Client: The target is alginate O-acetyltransferase from Pseudomonas, possibly just one domain of it: MAKAPYTRCKLYVDGVDGIAVGDFITTAAGSAYLVQTLRVNRNRPERKHMDCLRWPIAEVPPDARCYEMTWYKR

The starting antibody Fv is: VH: EVHLVESGGGLVQPGRSLRLSCAASGFTFSDHHMHWVRQAPGKGLEWVSDIRNDGSTTGYADSVKGRFTVSRDNAKNSLYLQMNSLRGEDTAIYYCAKQGGATEGETTLGLGVWGQGTTVTVSS VL: DIQMTQSPILLSASVGDRVTITCRASQSIIVLLNWYQQRTNGSPRLLIYAADKLASGVPSRFSGSGSGTDFTLTINSLQPDDEADYYCQQSYPYPPWTFGAGTRLEIK

Predicted complex (target, then binder):
């Protein structure tokens, strides 16, 4: 049961050091997300606030920079 | 406060090389992807090249691929474009552009800050 | 490569008018489209990113809409300072990030 592709969502994620706009987040469950915006609070730089597009995992470019997330915020 | 200043433009003969520089200030340079965009006289904008914030990935327009090399030095807050085998069709104003907004800490897919440009003229 | 087609090439309008400029992509770019303004002798300025999000410091009379292949920039209540060239740019996550050919907006 997958969410509709190319829909907007917000992610609040720890531990994805080096992630930048245009990168992908992937999960073990087979979800993927294109990062559209990225904000960090300098007091909590490990916490990333991202506007994303849900992306079909099969459509992630093979040379794309991907970050696998094993836990996530709603 | 956010500033991008291009330099290194000039008049050169076809087949020669030129190196453009872009000095950045007022933001954390190493957090942002950077782009080169050019504009031929009387024409529209043409994307030329980009480089990832950490320098690990580069992209080029087909018209310049194999002739131009983008690089960055994050310690010097500088972006570069090495232009080899220049042709008449490379004649343009070259803009340095920052991906993301003008506000510190805000990052987007748009090119939110632009320099004033540096002019390259390739003429025999 | 994704080709971007803008129309009209030239638009003439009066202060206070509502104007629209369109941009069409040769394949779906979802909502990954930016709009820029360039005044005479000026550098480009980001107006809209992600199809409909207003860039910081841009007046709310500018708005963007569309998804897939067809996109629109709207300027409500045209001001004299809006005389400029306008460009769309696709930002689909694979280079090149191509621009449209531009629309010149003239104020009568």
């Amino acid at each position: 049961m997958a969410k509709a592709p190319y829909t907007r969502c917000k992610l609040y994620v720890d531990g994805v050091d080096g992630i930048a706009v245009g990168d992908f987040i992937t999960t073990a469950a087979g979800s993927a997300y294109l990062v559209q915006t990225l904000r960090v609070n300098r007091n909590r730089p490990e916490r990333k606030h991202m506007d994303c597009l849900r992306w079909p995992i099969a459509e992630v470019p093979p040379d794309a920079r991907c970050y696998e997330m094993t836990w996530y915020k709603r | 406060e956010v500033h991008l200043v291009e330099s290194g433009g000039g008049l050169v003969q076809p087949g020669r090389s030129l190196r453009l520089s872009c000095a950045a200030s007022g933001f954390t340079f190493s957090d942002h992807h950077m782009h080169w965009v050019r504009q031929a006289p009387g024409k529209g904008l043409e994307w030329v090249s980009d480089i990832r914030n950490d320098g690990s990935t580069t992209g080029y327009a087909d018209s310049v691929k194999g002739r131009f090399t983008v690089s960055r030095d994050n310690a010097k807050n500088s972006l570069y474009l090495q232009m080899n085998s220049l042709r008449g069709e490379d004649t343009a104003i070259y803009y340095c552009a920052k991906q993301g907004g003008a506000t510190e800490g805000e990052t987007t897919l748009g090119l939110g800050v632009w320099g004033q440009g540096t002019t390259v003229t390739v003429s025999s | 490569d994704i080709q971007m087609t803008q129309s009209p090439i030239l638009l003439s309008a009066s202060v206070g008018d509502r104007v629209t400029i369109t941009c069409r992509a040769s394949q779906s770019i979802i909502v990954l489209l930016n709009w820029y303004q360039q005044r005479t002798n000026g550098s480009p300025r980001l107006l809209i990113y992600a199809a409909d999000k207003l860039a910081s410091g841009v007046p709310s009379r500018f708005s963007g809409s569309g998804s897939g292949t067809d996109f629109t920039l709207t300027i409500n209540s045209l001001q004299p300072d809006d005389e400029a060239d306008y460009y769309c740019q696709q930002s689909y996550p694979y280079p090149p990030w191509t621009f449209g050919a531009g629309t010149r907006l003239e104020i009568k």

Consultant: All structures and binding effects here are model predictions, and experiments could show something different.

Client: Numbering each chain sequentially, with H: for heavy, L: for light and no prefix for the target, what does L:A50I do? L:Ala50 only grazes Arg8 and Gln36.

Consultant: Predicted binding is essentially unchanged. The isoleucine brushes Leu34 and Leu53, while L:Leu32 loses its packing on Leu53, so the extra bulk seems to add little.

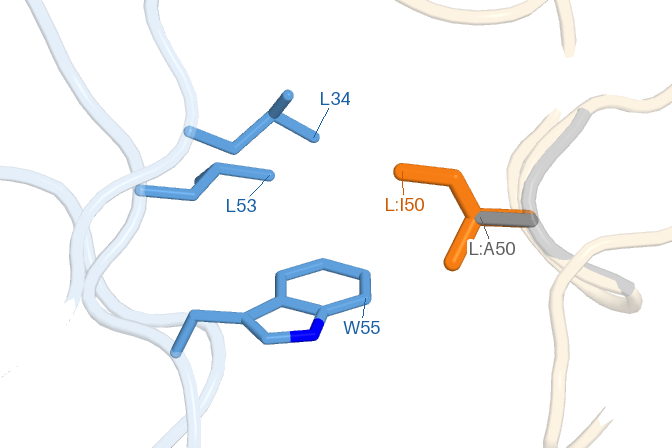
L:A50I near Leu34, Leu53 and Trp55, with the old binder overlaid on the new pose (old side chain gray, new orange, target blue). Throughout, dashed lines are the polar contacts of just the one model drawn; the text counts only contacts that most of the models share.

Client: What about H:D54E with L:P93N? H:Asp54 forms a salt bridge with Arg65, and L:Pro93 packs on Phe24, Leu34 and Trp55.

Consultant: Predicted affinity decreases, and no reliable pose emerges. Polar asparagine may suit that hydrophobic patch poorly, but either edit could be responsible.

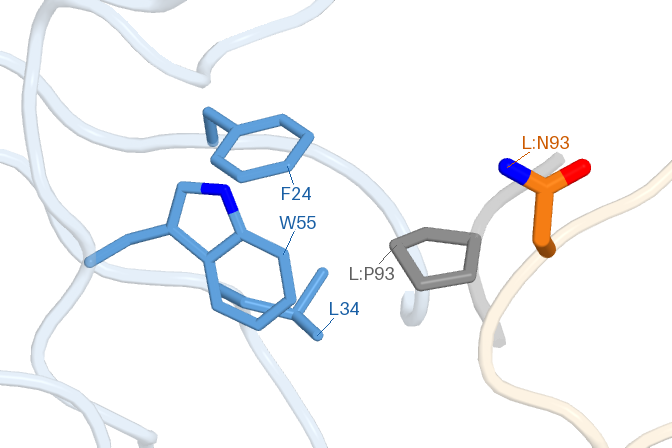
L:P93N overlaid on the earlier pose, near Phe24, Leu34 and Trp55.

Client: Take H:L109V with L:L32G. H:Leu109 rests on Val21 and Gln36, and L:Leu32 on Leu53 and Trp55.

Consultant: Predicted binding is weaker, and the pose is uncertain. Both edits shrink packing side chains, plausibly leaving gaps.

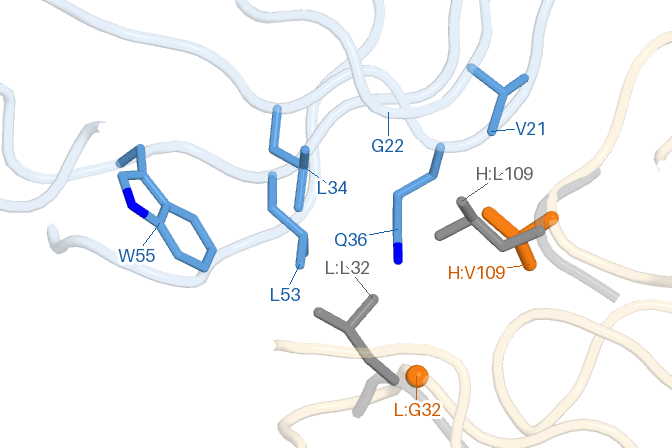
H:L109V and L:L32G near Val21, Gln36, Leu53 and Trp55.

Client: And H:T107V with L:I30P? H:Thr107 packs on Val21 and Leu38, and L:Ile30 on Tyr6 and Trp55.

Consultant: Predicted affinity increases, making this variant the baseline. H:Val107 stays on Val21 and forms a backbone hydrogen bond with Leu38, while L:Pro30 keeps both aromatic partners. Replacing a hydroxyl with a methyl may suit the nonpolar surface, and proline may stiffen its loop, but the credit cannot be divided.

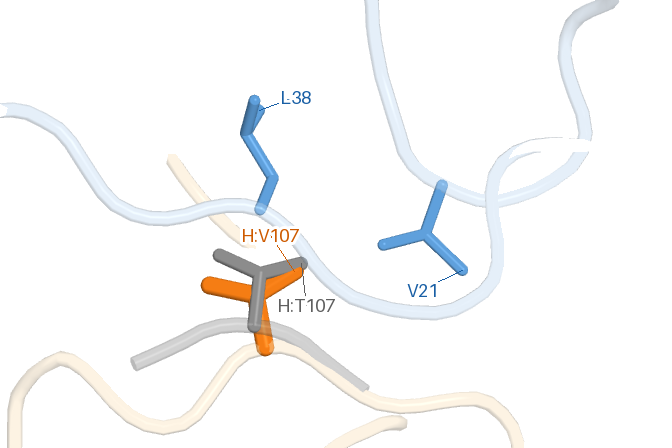
H:T107V beside Val21 and Leu38.

Client: H:His33 hydrogen-bonds to the Val21 backbone. How does H:H33N fare?

Consultant: Predicted binding is stronger, so the edit joins the baseline. Asparagine keeps that bond. H:Asn53 now bonds to the Gly18 backbone, H:Gln99 packs on Val21, and H:Val107 packs on Leu38. The smaller side chain perhaps lets neighboring loops settle closer.

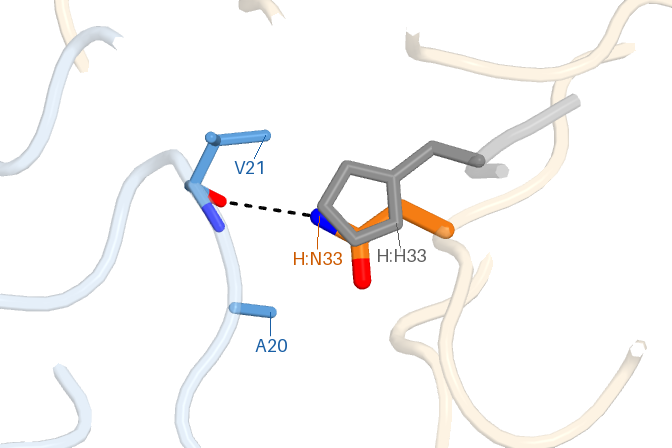
H:H33N beside Ala20 and Val21.

Client: What about H:L109M? The leucine packs on Val21 and Gln36, with a backbone hydrogen bond to Gln36.

Consultant: Predicted affinity holds about level, and leucine stays. Methionine, similarly sized and nonpolar, makes the same contacts, though H:Val107 stops packing on Leu38.

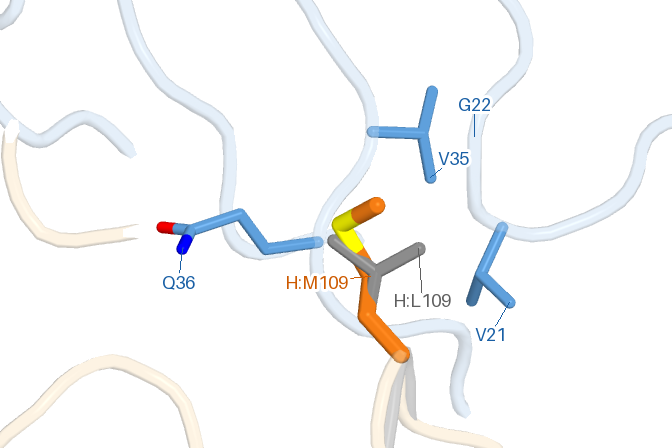
H:L109M beside Val21 and Gln36.

Client: Suppose H:D54E comes with L:K53L. H:Asp54 pairs with Arg65, while L:Lys53 sits near Arg8, a like charge.

Consultant: Predicted affinity decreases. The glutamate keeps the salt bridge and the leucine packs on Arg8, but H:Arg52 loses a hydrogen bond to the Gly18 backbone and L:Val31 loses contact with Arg8. Those losses may outweigh any relief from repulsion.

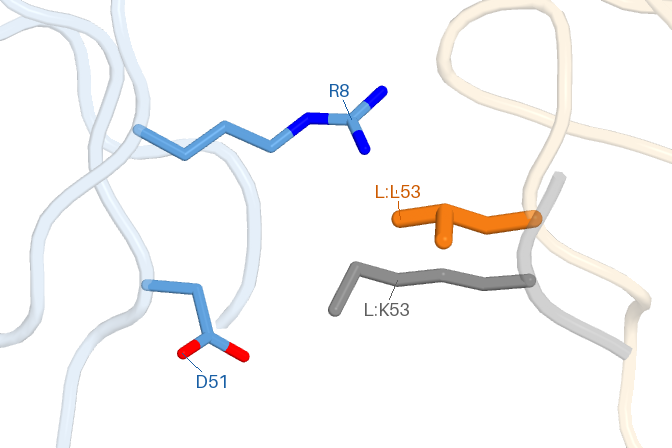
L:K53L near Arg8 and Asp51.

Client: How about L:P93H with L:Y94R? L:Pro93 lies against Phe24, Leu34 and Trp55, and L:Tyr94 against Pro61.

Consultant: Predicted binding is much weaker, with no dependable pose. Together, the edits may disturb the loop's shape and bring too much polarity to a hydrophobic surface.

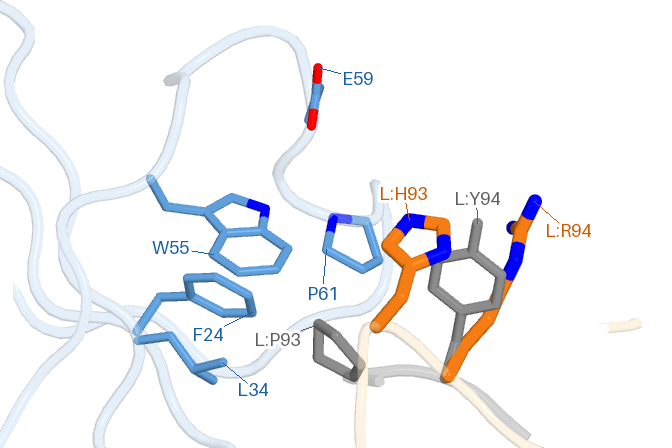
L:P93H and L:Y94R overlaid on the earlier pose, near Phe24, Leu34, Trp55 and Pro61.

Client: And H:R52N with L:D52H? H:Arg52 forms a salt bridge with Asp23, bonds to the Gly18 backbone and packs on Arg65 despite their like charges. L:Asp52 pairs with Arg8.

Consultant: Predicted affinity decreases sharply, and the binder finds no convincing placement. Removing the charged partners of two salt bridges is a likely cause.

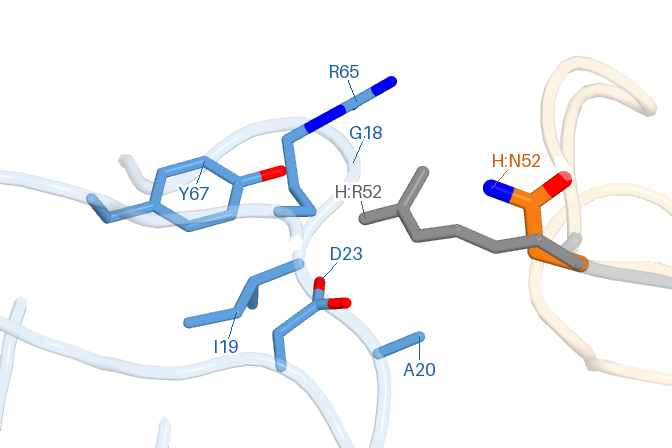
H:R52N overlaid on the earlier pose, near Gly18, Asp23 and Arg65.

Client: L:Tyr92 packs on Trp55. What does L:Y92L do?

Consultant: It makes predicted binding far weaker. Leucine still touches Trp55, but L:Pro93 no longer does, and H:Arg52 loses its bond to Gly18. The broad aromatic ring may support the surrounding fit in a way leucine cannot.

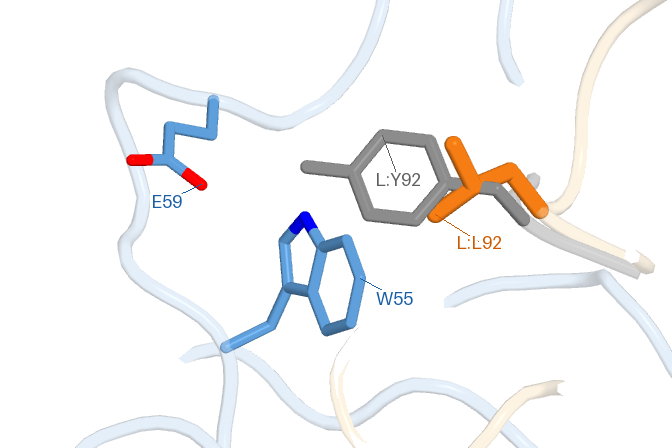
L:Y92L near Trp55 and Glu59.

Client: Consider H:D54G with L:L32K. H:Asp54 pairs with Arg65, and L:Leu32 now packs on Leu34, Gln36, Leu53 and Trp55.

Consultant: There is a large decrease in predicted affinity, and the pose is unresolved. One edit removes a salt bridge and the other brings charge to a mostly nonpolar patch, so either could be costly.

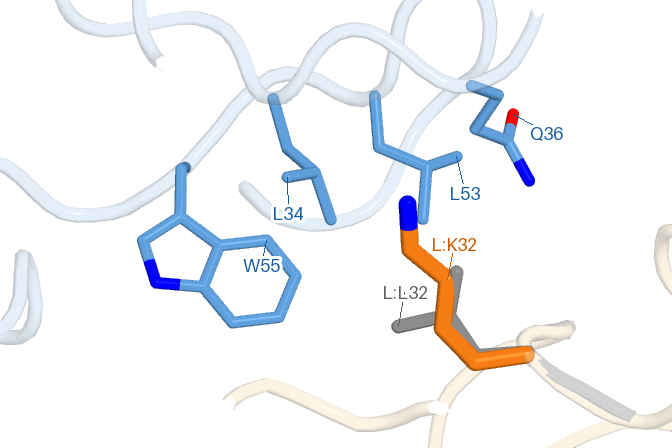
L:L32K overlaid on the earlier pose, near Leu34, Gln36, Leu53 and Trp55.

Client: What about L:K53T, at the lysine near positively charged Arg8?

Consultant: Predicted binding is much weaker, with no trustworthy pose. The contacts do not explain this, and it cautions against assuming that a like charge is dispensable.

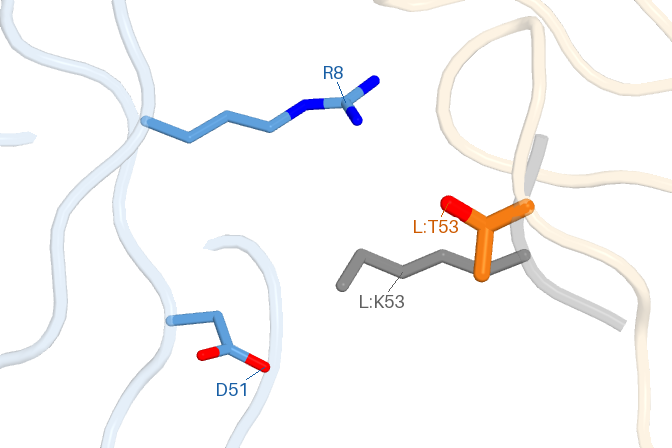
L:K53T near Arg8 and Asp51.

Client: H:Asn53 hydrogen-bonds to the Gly18 backbone. What happens with H:N53H?

Consultant: Predicted affinity increases, and this becomes the baseline. Histidine keeps the bond and also packs on Gly18, whose lack of a side chain probably leaves room for a ring. H:Thr57 gains a hydrogen bond to Arg65, although H:Asn33 loses its bond to Val21 and H:Val107 its packing on Leu38.

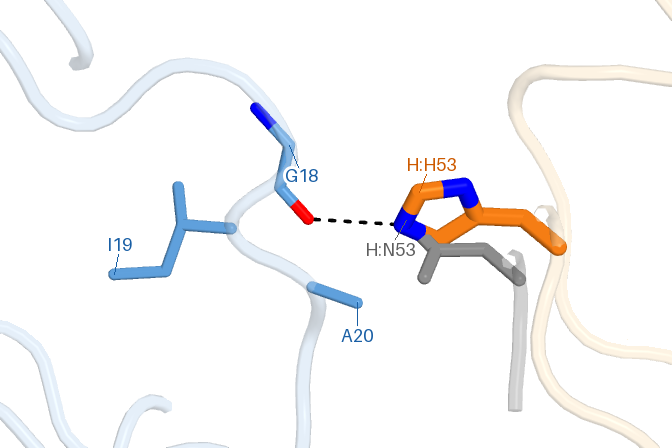
H:N53H beside Gly18, Ile19 and Ala20.

Client: And H:H32Y with L:V31N? H:His32 has no persistent target contact, while L:Val31 packs on Leu53.

Consultant: Predicted binding barely changes, so neither edit is kept. The tyrosine also lacks a lasting contact, while the asparagine stays on Leu53 and hydrogen-bonds to Gln36. H:Gly105 gains a backbone bond with Val40, but H:Thr108 leaves Thr37, so gains and losses may cancel.

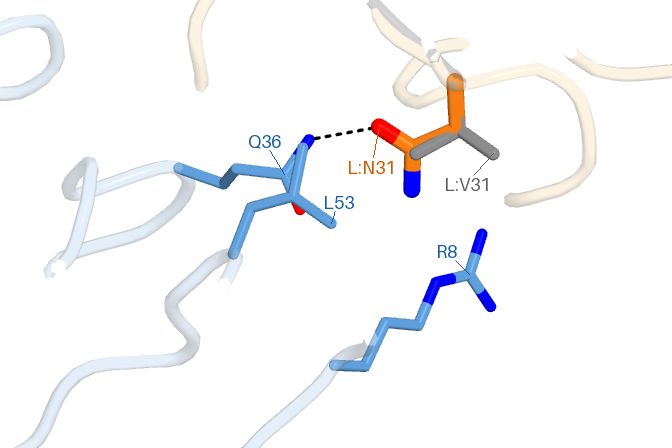
L:V31N near Arg8, Gln36 and Leu53.

Client: H:Gly105 only skims Leu38, Arg39 and Val40. How does H:G105L compare?

Consultant: Predicted affinity is about the same, and glycine remains. Leucine packs on Arg42 and forms a backbone bond with Val40. H:Glu106 takes over from H:Thr108 on Thr37, suggesting that the loop rearranges without a net benefit.

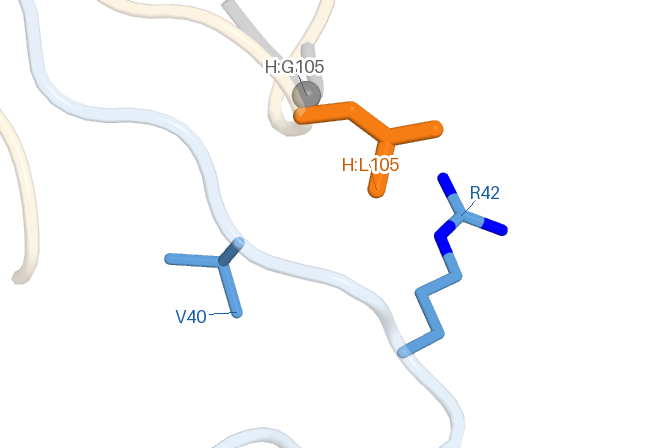
H:G105L near Val40 and Arg42.

Client: What about H:R52N with H:T108L? H:Arg52 contacts Gly18, Asp23 and Arg65, and now also hydrogen-bonds to Tyr67. H:Thr108 packs on Thr37.

Consultant: Predicted affinity decreases steeply, leaving the pose in doubt. Asparagine lacks arginine's reach and charge, which could explain both variants containing H:R52N, though each carries a second edit.

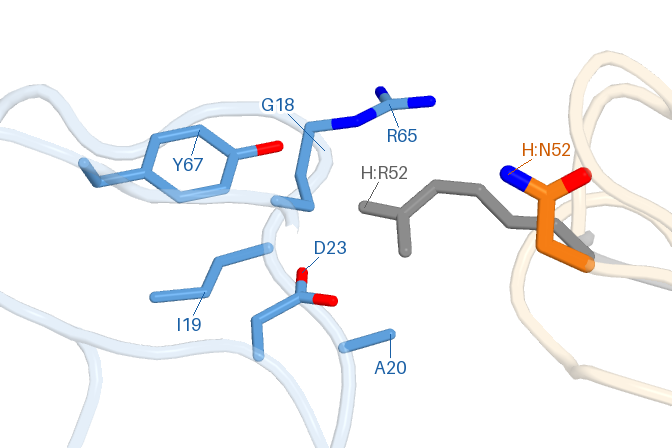
H:R52N overlaid on the earlier pose, near Gly18, Asp23, Arg65 and Tyr67.

Client: And L:Y92N, at the tyrosine resting on Trp55?

Consultant: Predicted binding is far weaker. Asparagine makes no lasting target contact, and H:Thr57 loses its bond to Arg65. Together with the leucine result, this suggests that the position needs a large aromatic ring.

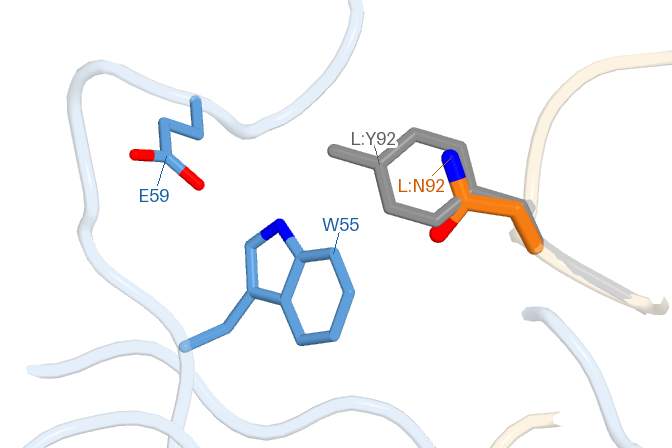
L:Y92N near Trp55 and Glu59.

Client: How does H:S56D with H:L109R fare? H:Ser56 hydrogen-bonds to Arg65, and H:Leu109 packs on Val21 and Gln36, bonding to the Gln36 backbone.

Consultant: Predicted affinity decreases greatly, even though the aspartate forms a salt bridge with Arg65. The arginine still packs on Val21 and Gln36 but loses the backbone bond, and L:Leu32 comes off Gln36. A charge beside Val21 may be the problem, though neither edit appears alone.

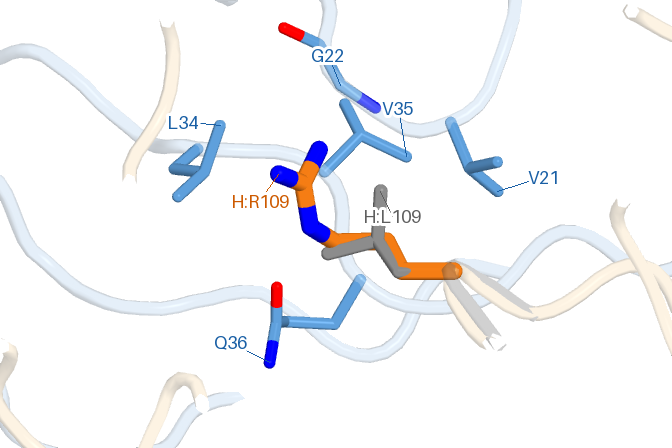
H:L109R near Val21, Leu34 and Gln36.

Client: Which design comes out best overall?

Consultant: The one carrying H:H33N, H:N53H, H:T107V and L:I30P. Its predicted binding is far stronger than the starting design's, with moderate confidence in the modelled interface.

Its sequence is: VH: EVHLVESGGGLVQPGRSLRLSCAASGFTFSDHNMHWVRQAPGKGLEWVSDIRHDGSTTGYADSVKGRFTVSRDNAKNSLYLQMNSLRGEDTAIYYCAKQGGATEGEVTLGLGVWGQGTTVTVSS VL: DIQMTQSPILLSASVGDRVTITCRASQSIPVLLNWYQQRTNGSPRLLIYAADKLASGVPSRFSGSGSGTDFTLTINSLQPDDEADYYCQQSYPYPPWTFGAGTRLEIK

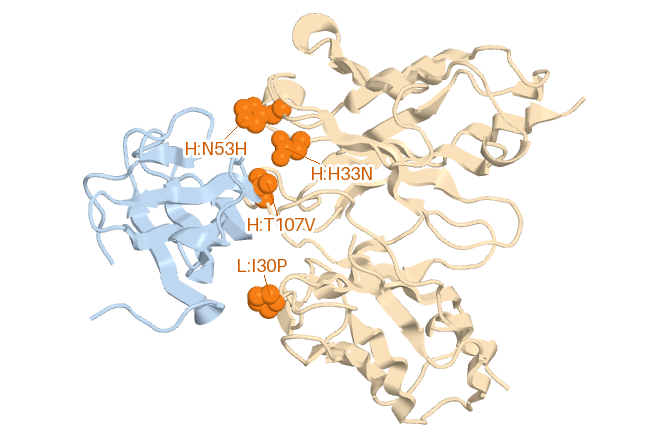
The final complex, with the target pale blue, the binder pale orange and side chains that differ from the start as orange spheres.

Client: So what does this target want from a binder?

Consultant: The predictions favor rings and nonpolar side chains around Trp55 and its hydrophobic neighbors: L:Pro30, L:Leu32, L:Pro93 and, most clearly, L:Tyr92. Along Val21 and the Gln36 to Leu38 strand, they favor valine at H:107 and leucine or methionine at H:109, combining packing with backbone hydrogen bonds.

On the polar side, they favor compact asparagine at H:33 and histidine at H:53 against Gly18. The best design also pairs H:Arg52 with Asp23, L:Asp52 with Arg8 and H:Glu106 with Arg39, while H:Ser56 and H:Thr57 hydrogen-bond to Arg65.

The predictions argue against losing the ring at L:92 or replacing L:Lys53, despite its charge. With less certainty, because those edits come in pairs, they also disfavor removing salt bridges and putting smaller or charged residues at the hydrophobic contacts.